A minibinder against ureidoglycolate lyase

The surface that the binder covered on ureidoglycolate lyase was built largely from loops and short helices, with exposed leucines, prolines and a methionine lying among charged side chains. The binder was a helical protein of 88 residues. All structures and binding outcomes described here came from computational prediction rather than measurement.

Target sequence: MKLIRVGELGQEKPGVELTNGKRVNVSAFGEDYTEDFFENDGVERLAKWLDEHQGNCPDFDEKERYGAPIYRPSKIICVGLNYKKHAEESGMPLPSQPVLFMKATSSLCGPNDPVIIPKNSVKTDWEVELAIVIGKRASYVSEDEALDYVAGYALHNDYSEREFQLEQEGQWVKGKSSDTFAPLGPYLVTTDECTDPQSLRLWLSLNGEMLQDSNTSDMVFSIANQISYISQYMTLLPGDVISTGTPFGVGLGFNPPRYLKENDVVELGIDGLGVSSQVAVAYENA

Starting binder sequence: MNWDDLNDEQIIRELKKHIKLSKKWLKKNDLDGYQMFMQDYIFYIFKWLESVAKETDNEEIKELFEEFKKVYLELKAKFERLVEEAEQ

Here is the predicted structure of the unmutated complex.
Amino acid sequence: MKLIRVGELGQEKPGVELTNGKRVNVSAFGEDYTEDFFENDGVERLAKWLDEHQGNCPDFDEKERYGAPIYRPSKIICVGLNYKKHAEESGMPLPSQPVLFMKATSSLCGPNDPVIIPKNSVKTDWEVELAIVIGKRASYVSEDEALDYVAGYALHNDYSEREFQLEQEGQWVKGKSSDTFAPLGPYLVTTDECTDPQSLRLWLSLNGEMLQDSNTSDMVFSIANQISYISQYMTLLPGDVISTGTPFGVGLGFNPPRYLKENDVVELGIDGLGVSSQVAVAYENA
Amino acid sequence: MNWDDLNDEQIIRELKKHIKLSKKWLKKNDLDGYQMFMQDYIFYIFKWLESVAKETDNEEIKELFEEFKKVYLELKAKFERLVEEAEQ
């Protein structure tokens, strides 16, 4: 299934996007895409319910806003330096273990919401990433078991403010957590419809210029390794997001560096996970 | 800000900022922080400012870049030692 949430921020309703492109409202199922939904086999229960009730579900209007496809994850965990081409460029050693940081969950937003350039900032940057959504409580899981804990995959833009992240005492969470810095979706694509997440094209363009174009096969640490590793240090709750790193082509990597300006249009996609777009807006105009 | 069109005064400020930031990092021993700072940030800043220094006629910019390069190479050497120590 392609799980969606549709409506205004804070008023989104759960839905499913069908293979014919119709966005059906599944509110009659009685559950949103919460931690409880995933923990209690919600994907399987919804699939069965939808087979029986699809003809009675109303359509969302095609113009209604996509929200993030999950409701209030407990955390967003990110992995840095996870694409091989990046390290080849610097000639420096690859990390021997996943490098972890967090985004505040208040940064989570809809896939097509505007990106707000933070107040008093000039170094806002883009990062196309594959996101893992956890489907089962995971603690001390092995790599062999790790994929059994996945609900599905989503497209993410790991927006970053490079001065906050790197020039203010090295506390990266400061550069990753501004409002609108975690657009997610449009879909949560369940594991039965994303069978090879380690072989997906991912791309990002700025004002029509392709800046990132790579493949998840270039990851240093596999999806299974990331889940297993993170679960040794914290419980991964159902609905939690792991953002798996970005390929080469971030704005900081240009010579000279390139950063977002007001009215810039960012578009991004991952094969099988859809496309999203954000228009950059100044803080004062948000 | 148009990063393509920084004037000499703005470039001098960037060089001084990154020399200061790099000297602060020389005092740290956090391998994960070093990994990200070196490969995901300061490497790119170094390449950018190297390009500027090669094309400029401004002697202050050339002198500051040589100071930055010295600190950058010290950072790189320290980072490599931290990686070797972690691989024991």
């Amino acid at each position: 299934m392609k799980l969606i949430r549709v409506g205004e921020l804070g008023q989104e309703k759960p839905g499913v996007e069908l293979t014919n492109g119709k966005r059906v409202n599944v509110s009659a199922f009685g559950e949103d895409y919460t931690e409880d939904f995933f923990e209690n086999d919600g994907v399987e229960r919804l699939a069965k319910w939808l087979d029986e009730h699809q003809g009675n579900c109303p359509d969302f209007d095609e113009k209604e806003r996509y929200g993030a496809p999950i409701y209030r994850p407990s955390k967003i965990i990110c992995v840095g330096l996870n694409y091989k081409k990046h390290a080849e460029e610097s000639g420096m050693p690859l990390p021997s273990q996943p490098v972890l940081f967090m985004k505040a969950t208040s940064s989570l937003c809809g896939p097509n919401d505007p990106v707000i350039i933070p107040k008093n900032s000039v170094k806002t940057d883009w990062e196309v990433e594959l996101a893992i959504v956890i489907g089962k409580r995971a603690s001390y899981v092995s790599e062999d078991e790790a994929l059994d804990y996945v609900a599905g995959y989503a497209l993410h833009n790991d927006y970053s403010e490079r001065e906050f992240q790197l020039e203010q005492e090295g506390q990266w969470v400061k550069g990753k957590s501004s409002d609108t810095f975690a657009p997610l979706g449009p879909y949560l694509v369940t594991t039965d419809e994303c069978t090879d997440p380690q072989s997906l094209r991912l791309w990002l363009s700025l004002n029509g210029e392709m800046l990132q174009d790579s493949n998840t096969s270039d990851m240093v640490f596999s999806i299974a390794n990331q889940i297993s590793y993170i679960s040794q240090y914290m419980t991964l709750l159902p609905g939690d997001v792991i953002s798996t790193g970005t390929p080469f082509g971030v704005g900081l990597g240009f010579n000279p560096p390139r950063y977002l300006k007001e009215n810039d249009v960012v578009e991004l996609g991952i094969d099988g996970l859809g496309v999203s777009s954000q228009v950059a807006v100044a803080y004062e105009n948000a | 800000m148009n990063w393509d069109d920084l004037n000499d005064e703005q470039i001098i400020r960037e060089l001084k900022k990154h020399i200061k930031l790099s000297k602060k990092w020389l005092k740290k021993n956090d391998l994960d922080g070093y990994q990200m700072f070196m490969q995901d940030y300061i490497f790119y800043i170094f390449k950018w400012l190297e390009s500027v220094a090669k094309e400029t006629d401004n002697e202050e910019i050339k002198e500051l870049f040589e100071e930055f390069k010295k600190v950058y190479l010290e950072l790189k050497a320290k980072f490599e030692r931290l990686v070797e120590e972690a691989e024991q």

In the starting design, which served as the first baseline, helix 2 ran across the site. Its Tyr41 lay against target Leu166, Glu167 and Leu252, and its Tyr44 against target His86, Glu89, Leu252 and Gly253. Helix 1 formed salt bridges with target Lys123, Glu167 and Glu169, while helix 3 covered target Met92 and Pro93.

The first variant combined Leu21→Ser, Asp32→Ser and Ser51→Gly, and was predicted to diminish binding. Binder Leu21 in helix 1 had rested against target Glu167, and binder Ser51 in helix 2 had hydrogen-bonded to target Asn255. Both contacts disappeared, as did the faint contact of binder loop residue 32 with target Val99 and Trp172. The smaller replacements probably fell short of the surface.

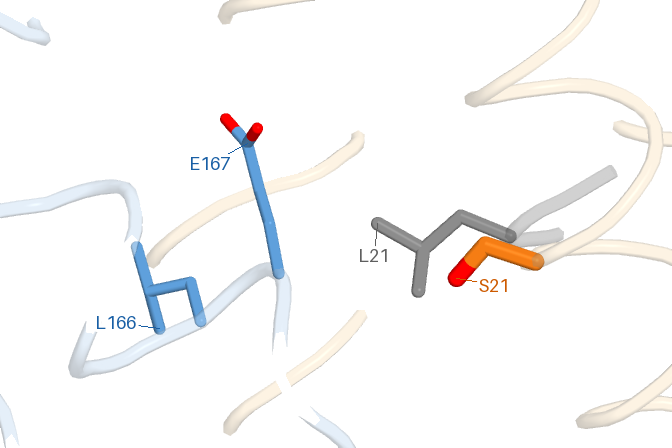
Leu21→Ser near target Leu166 and Glu167, with the old side chain in gray, the new one in orange and target residues in blue. In every panel, a dashed line is a polar contact in that particular model; the text follows the consensus of the predictions, so the two can differ.

Tyr41→Lys, Phe43→Ile and Tyr44→Arg together were predicted to diminish binding greatly. These helix 2 rings had covered target Leu166, Leu252 and Ser90, with the tyrosines also hydrogen-bonding to target Glu167, His86 and Glu89. The variant could not be placed reliably, but flexible, charged chains plausibly made poor substitutes for rings over the leucines, despite the glutamates nearby.

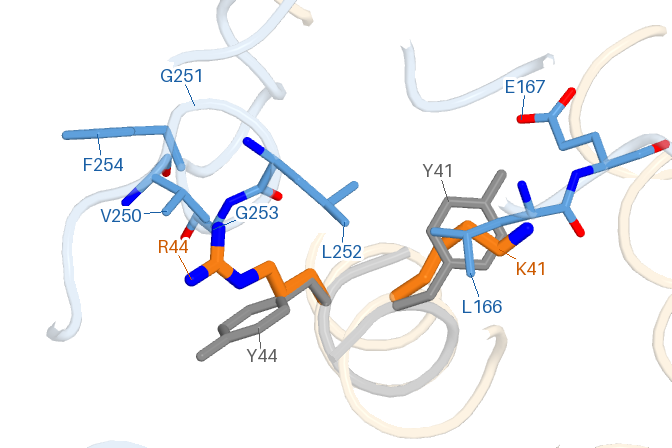
Tyr44→Arg and Tyr41→Lys, superimposed on the baseline pose, with target Leu166, Glu167, Leu252 and Gly253.

With Asp32→Met, Tyr41→Met and Tyr44→Val, predicted binding again diminished sharply. No dependable binding arrangement emerged, so the new contacts were unknown. The result suggested that hydrophobicity alone could not replace the broad rings and hydroxyls of the binder's tyrosines, although the loop mutation may have contributed.

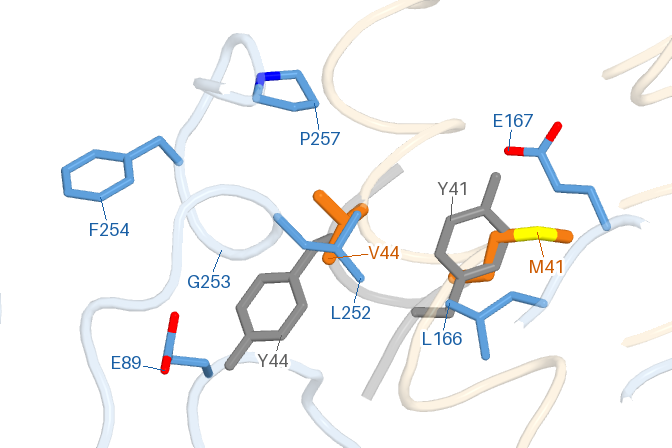
Tyr44→Val and Tyr41→Met with target Glu89, Leu166, Glu167 and Leu252.

Asp4→Glu, His18→Phe and Asp40→Met were predicted to boost binding. In helix 2, Met40 kept the aspartate's contact with target Leu81 and also reached target His86, perhaps helping by removing a charge from beside a leucine. Binder Glu4, in the N-terminal loop, and Phe18, in helix 1, settled against target Pro256 and Glu167 respectively, which their predecessors had only grazed. Binder Tyr41 gained a hydrogen bond to target Lys123, while binder Lys76 left target Met92. No single mutation could be credited, and all three entered the new baseline.

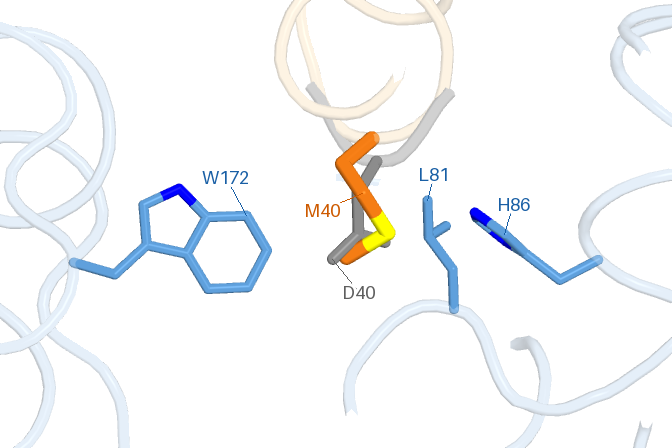
Asp40→Met beside target Leu81, His86 and Trp172.

A variant carrying Met1→Ser, Lys17→Arg and Lys47→Glu was predicted to diminish binding. Binder Arg17 added a salt bridge to target Glu163 alongside the existing one to Glu167, but remained near the positive target Lys123, and binder Phe18 lost its contact with Glu167. Binder residue 1 gave up a marginal contact with target Lys261, while residue 47 kept its backbone hydrogen bond to target Asn255. The extra ion pair apparently did not repay the losses.

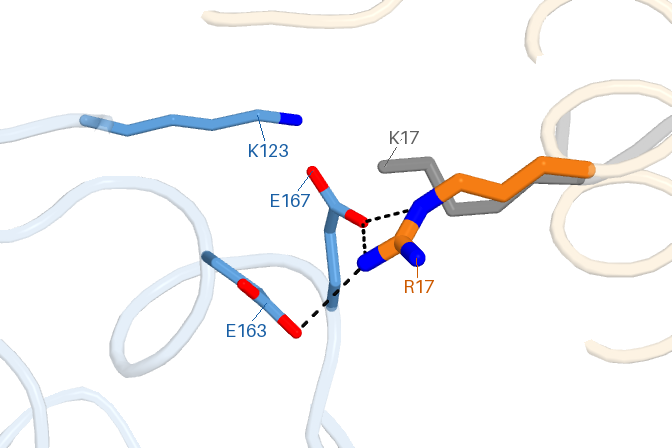
Lys17→Arg among target Lys123, Glu163 and Glu167.

Leu21→Gln, Phe79→Leu and Val83→Tyr diminished predicted binding by a large margin. In helix 3, Phe79 had spanned target Met92 and Pro93, whereas leucine reached only Met92. Binder Gln21 and Tyr83 retained the contacts with target Glu167 and Pro93 respectively, but binder Phe18 came away from Glu167 and Phe43 from Met92. These modest changes did not fully explain so large a drop.

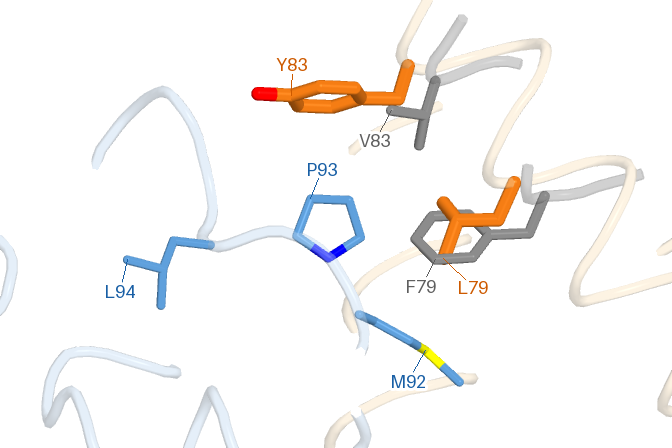
Val83→Tyr and Phe79→Leu beside target Met92, Pro93 and Leu94.

Next came Leu21→Tyr, Phe37→Leu and Ser51→Leu, which were predicted to diminish binding severely. The original residues had, in turn, leaned on target Glu167, brushed Leu166 and hydrogen-bonded to Asn255. Leucine could not supply that side-chain bond, and tyrosine may have crowded helix 1, but without a trustworthy placement the cause remained uncertain.

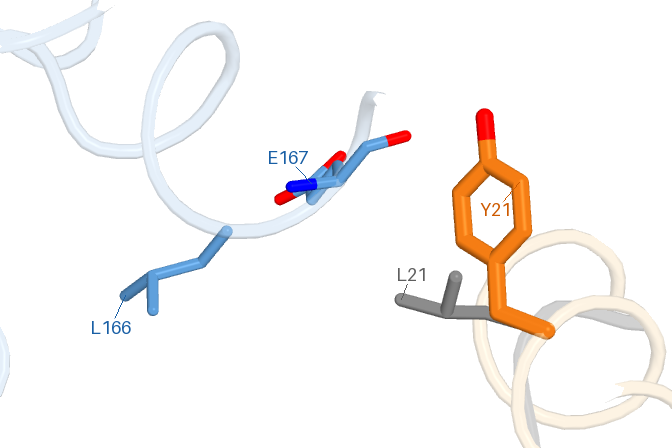
Leu21→Tyr, overlaid on the baseline pose, near target Leu166 and Glu167.

Binding was also predicted to diminish with Glu4→Tyr, Lys17→Arg and Phe18→Ile. Binder Tyr4 traded target Pro256 for Lys123, Pro257 and Tyr259, including a backbone hydrogen bond to Pro257, and binder Arg17 preserved the lysine's contacts. However, binder Ile18 no longer held against target Glu167, binder Tyr41 lost its bond to target Lys123, and binder Phe43 left target Met92. Gains at the edge seemed to be outweighed by losses nearer the centre.

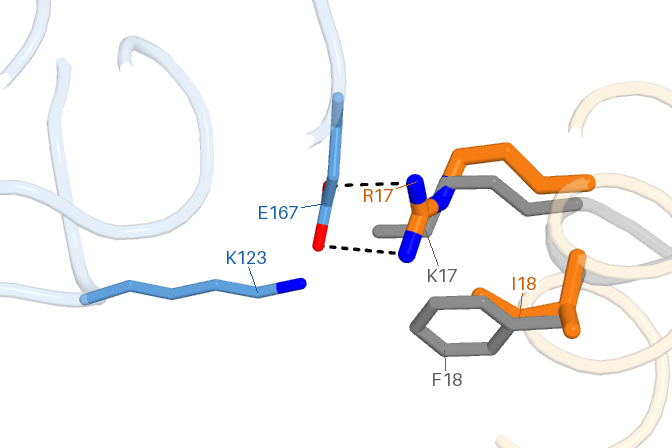
Lys17→Arg and Phe18→Ile with target Lys123 and Glu167.

The combination of Glu4→Val, Lys24→Glu and Lys47→Leu was predicted to diminish binding greatly. The charge reversal in helix 1 replaced a salt bridge to target Glu169 with two neighbouring negative charges, a likely source of repulsion. Binder Val4 only skimmed target Pro257 in place of the contact with Pro256, and Leu47 lost the backbone hydrogen bond to target Asn255.

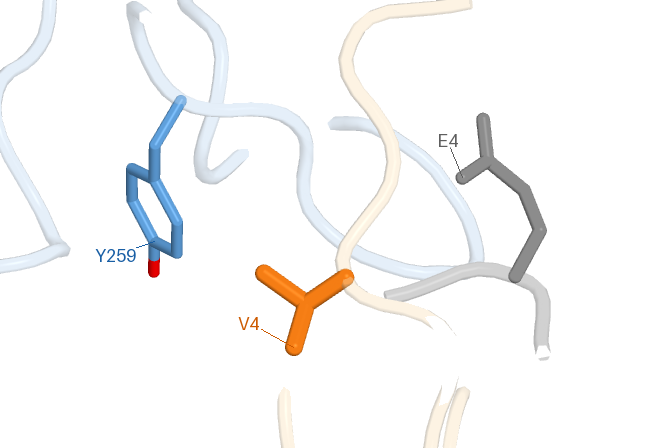
Glu4→Val near target Tyr259, with the earlier binder superimposed on the new pose.

For Glu4→Thr, Phe18→Tyr and Phe79→Ala, the prediction was diminished binding. Binder Thr4 still met target Pro256, while Tyr18 exchanged contact with target Glu167 for a hydrogen bond to target Lys123. Binder Ala79 lost target Pro93 and scarcely reached Met92, from which binder Met38 and Phe43 also withdrew. Uncovering that methionine from several sides may have been costly.

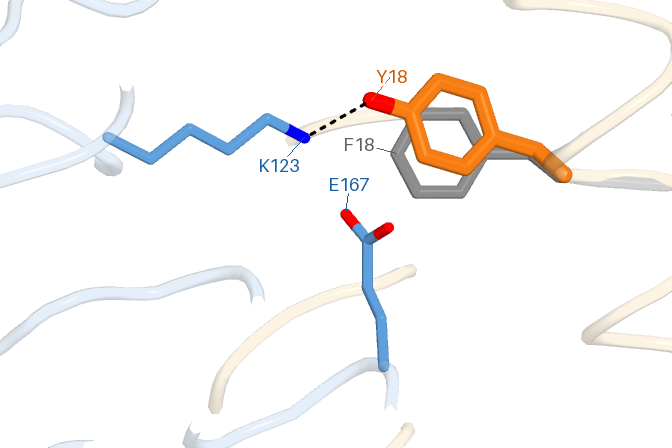
Phe18→Tyr beside target Lys123 and Glu167.

Leu21→Val, Lys24→Leu and Phe43→Tyr were likewise predicted to diminish binding. Binder Val21 stayed against target Glu167, but neutral Leu24 could not form a salt bridge with target Glu169, and the bridge from binder Lys28 went too. Binder Tyr43 kept target Ser90 but lost Met92, and binder Tyr41 no longer bonded to target Lys123. Leaving Glu169 unpaired was one plausible cause.

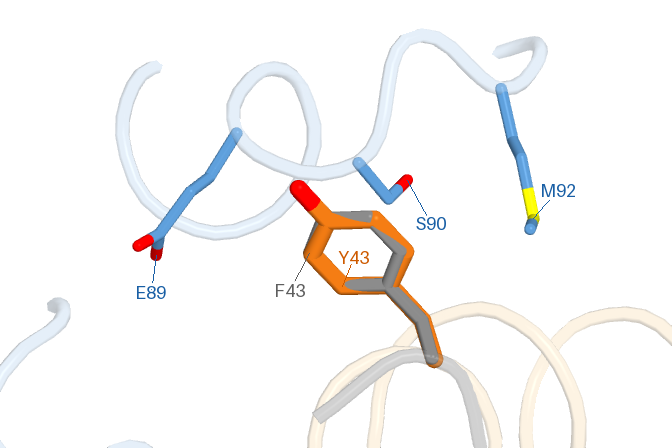
Phe43→Tyr with target Glu89, Ser90 and Met92.

Introducing Met38→Gln, Met40→Gln and Trp48→Tyr sharply diminished predicted binding. Binder Gln38 lost target Met92, and Gln40 left target Leu81 to touch Ser90 and hydrogen-bond to the His86 backbone. Binder Tyr48 still covered target Pro256 and Pro257. The binder shifted, gaining some contacts but bringing its Glu14 near the like-charged target Glu167 and pulling its Gln35 off target Pro93 and Pro95. Polar amides probably suited this greasy patch less well than methionines.

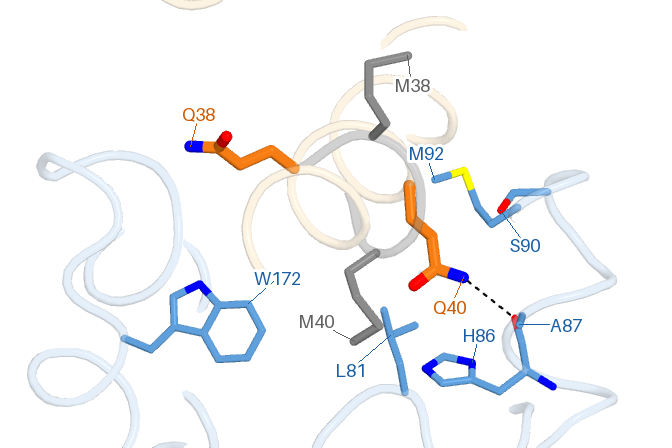
Met40→Gln and Met38→Gln among target Leu81, His86, Ser90 and Met92.

Glu4→Ala, Glu14→Gln and Tyr41→His were predicted to diminish binding. Binder His41 preserved the tyrosine's packing and its hydrogen bond to target Glu167, but not the bond to target Lys123. That lysine also lost its salt bridge when binder residue 14 became neutral, and binder Ala4 hardly reached target Pro256. A new bridge from binder Lys17 to target Glu163 apparently could not compensate.

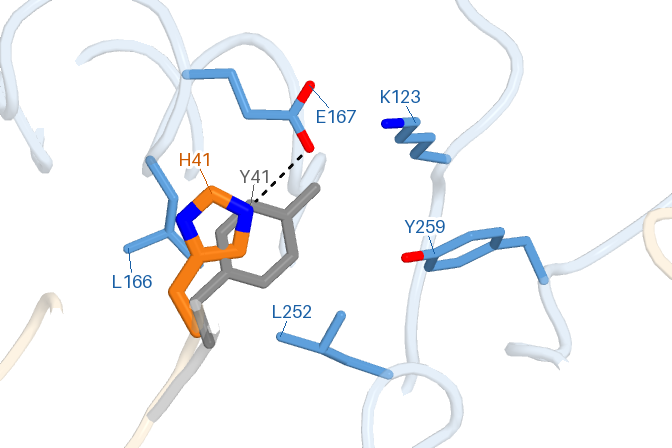
Tyr41→His with target Lys123, Leu166, Glu167 and Leu252.

A variant with Trp3→Gly, Gln39→Phe and Ser51→Gln was predicted to boost binding. Binder Trp3 had lain against target Lys123 and Tyr259. With glycine there, the binder's first three residues hydrogen-bonded to the target backbone at Val122, Tyr259 and Pro257, perhaps because the smaller, more flexible residue let the chain approach closely. Yet binder Phe39 only grazed target Met92, where glutamine had contacted both it and Leu81, and Gln51 lost the bond to target Asn255. The binder also moved, separating its Leu21 from target Glu167, Lys28 from Glu169 and Gln35 from the Pro93 backbone. The gain could not be assigned to one mutation, and all three were carried into the baseline.

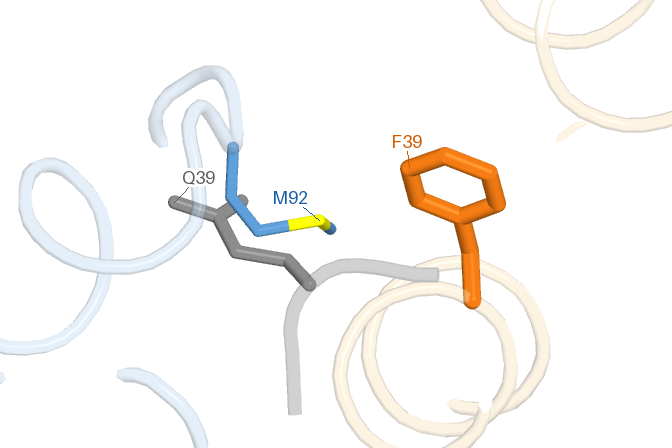
Gln39→Phe near target Met92, with the earlier binder overlaid on the new pose.

Against this baseline, Phe39→Leu, Tyr41→Phe and Tyr44→Glu were predicted to diminish binding greatly. Binder residue 39 stayed marginal. Binder Phe41 kept the ring contacts but, lacking a hydroxyl, lost the hydrogen bonds to target Lys123 and Glu167. Binder Glu44 gave up the bond to target Glu89 and made only glancing contact with Leu252 and Gly253. A carboxylate was probably ill suited to a site bounded by a glutamate and a leucine.

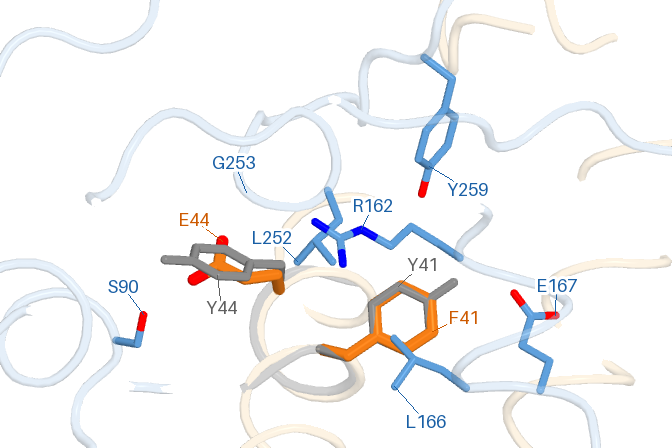
Tyr41→Phe and Tyr44→Glu among target Ser90, Leu166, Glu167, Leu252 and Gly253.

Phe39→Met, Phe43→His and Phe79→Val left predicted binding essentially unchanged, and the baseline was retained. Binder His43 loosened from target Ser90, and Val79 kept target Met92 but lost Pro93. Binder Met39 and Leu31 closed onto Met92 as binder Met40 left it, so gains and losses may have cancelled.

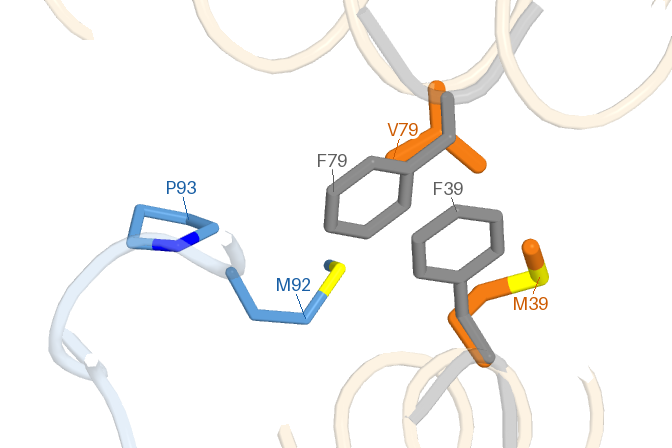
Phe79→Val and Phe39→Met beside target Met92 and Pro93.

The best design overall therefore carried Trp3→Gly, Asp4→Glu, His18→Phe, Gln39→Phe, Asp40→Met and Ser51→Gln. Together these were predicted to boost binding over the start, and the interface was modelled with confidence.

Final binder sequence: MNGEDLNDEQIIRELKKFIKLSKKWLKKNDLDGYQMFMFMYIFYIFKWLEQVAKETDNEEIKELFEEFKKVYLELKAKFERLVEEAEQ

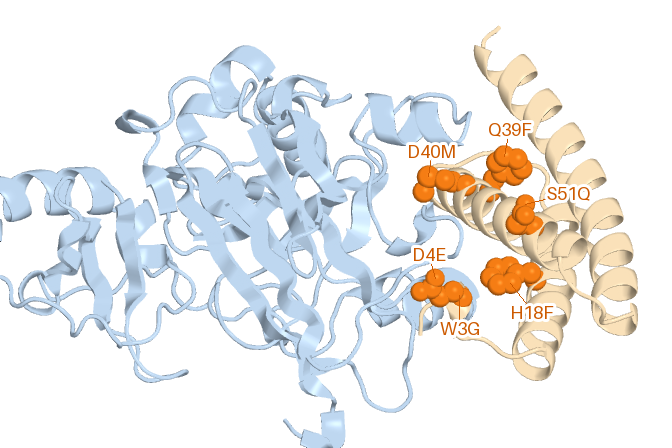
The whole final complex, with the target in pale blue, the binder in pale orange and side chains that differ from the start as orange spheres.

Because the mutations always came in groups, the preferences at individual positions were inferences. Above all, the predictions favored tyrosines at binder positions 41 and 44, with rings covering target Leu166 and Leu252 and hydroxyls reaching target Lys123, Glu167 and Glu89. Around them they favored nonpolar side chains: binder Met40 by target His86 and Met92, Phe37 by target Leu81 and Trp172, Phe18 against target Glu167, and Trp48 over target Pro256 and Pro257. Binder Phe79 and Val83 covered target Met92 and Pro93, although a smaller residue at 79 was tolerated when others closed around the methionine.

At the rim, the predictions favored complementary charges, pairing binder Glu14 with target Lys123, Lys17 with target Glu163 and Glu167, and Lys24 with target Glu169, along with an N-terminus able to hydrogen-bond to the target backbone. They disfavored variants that replaced either central tyrosine, put polar amides at binder positions 38 and 40, or removed or reversed the positive charge facing target Glu169.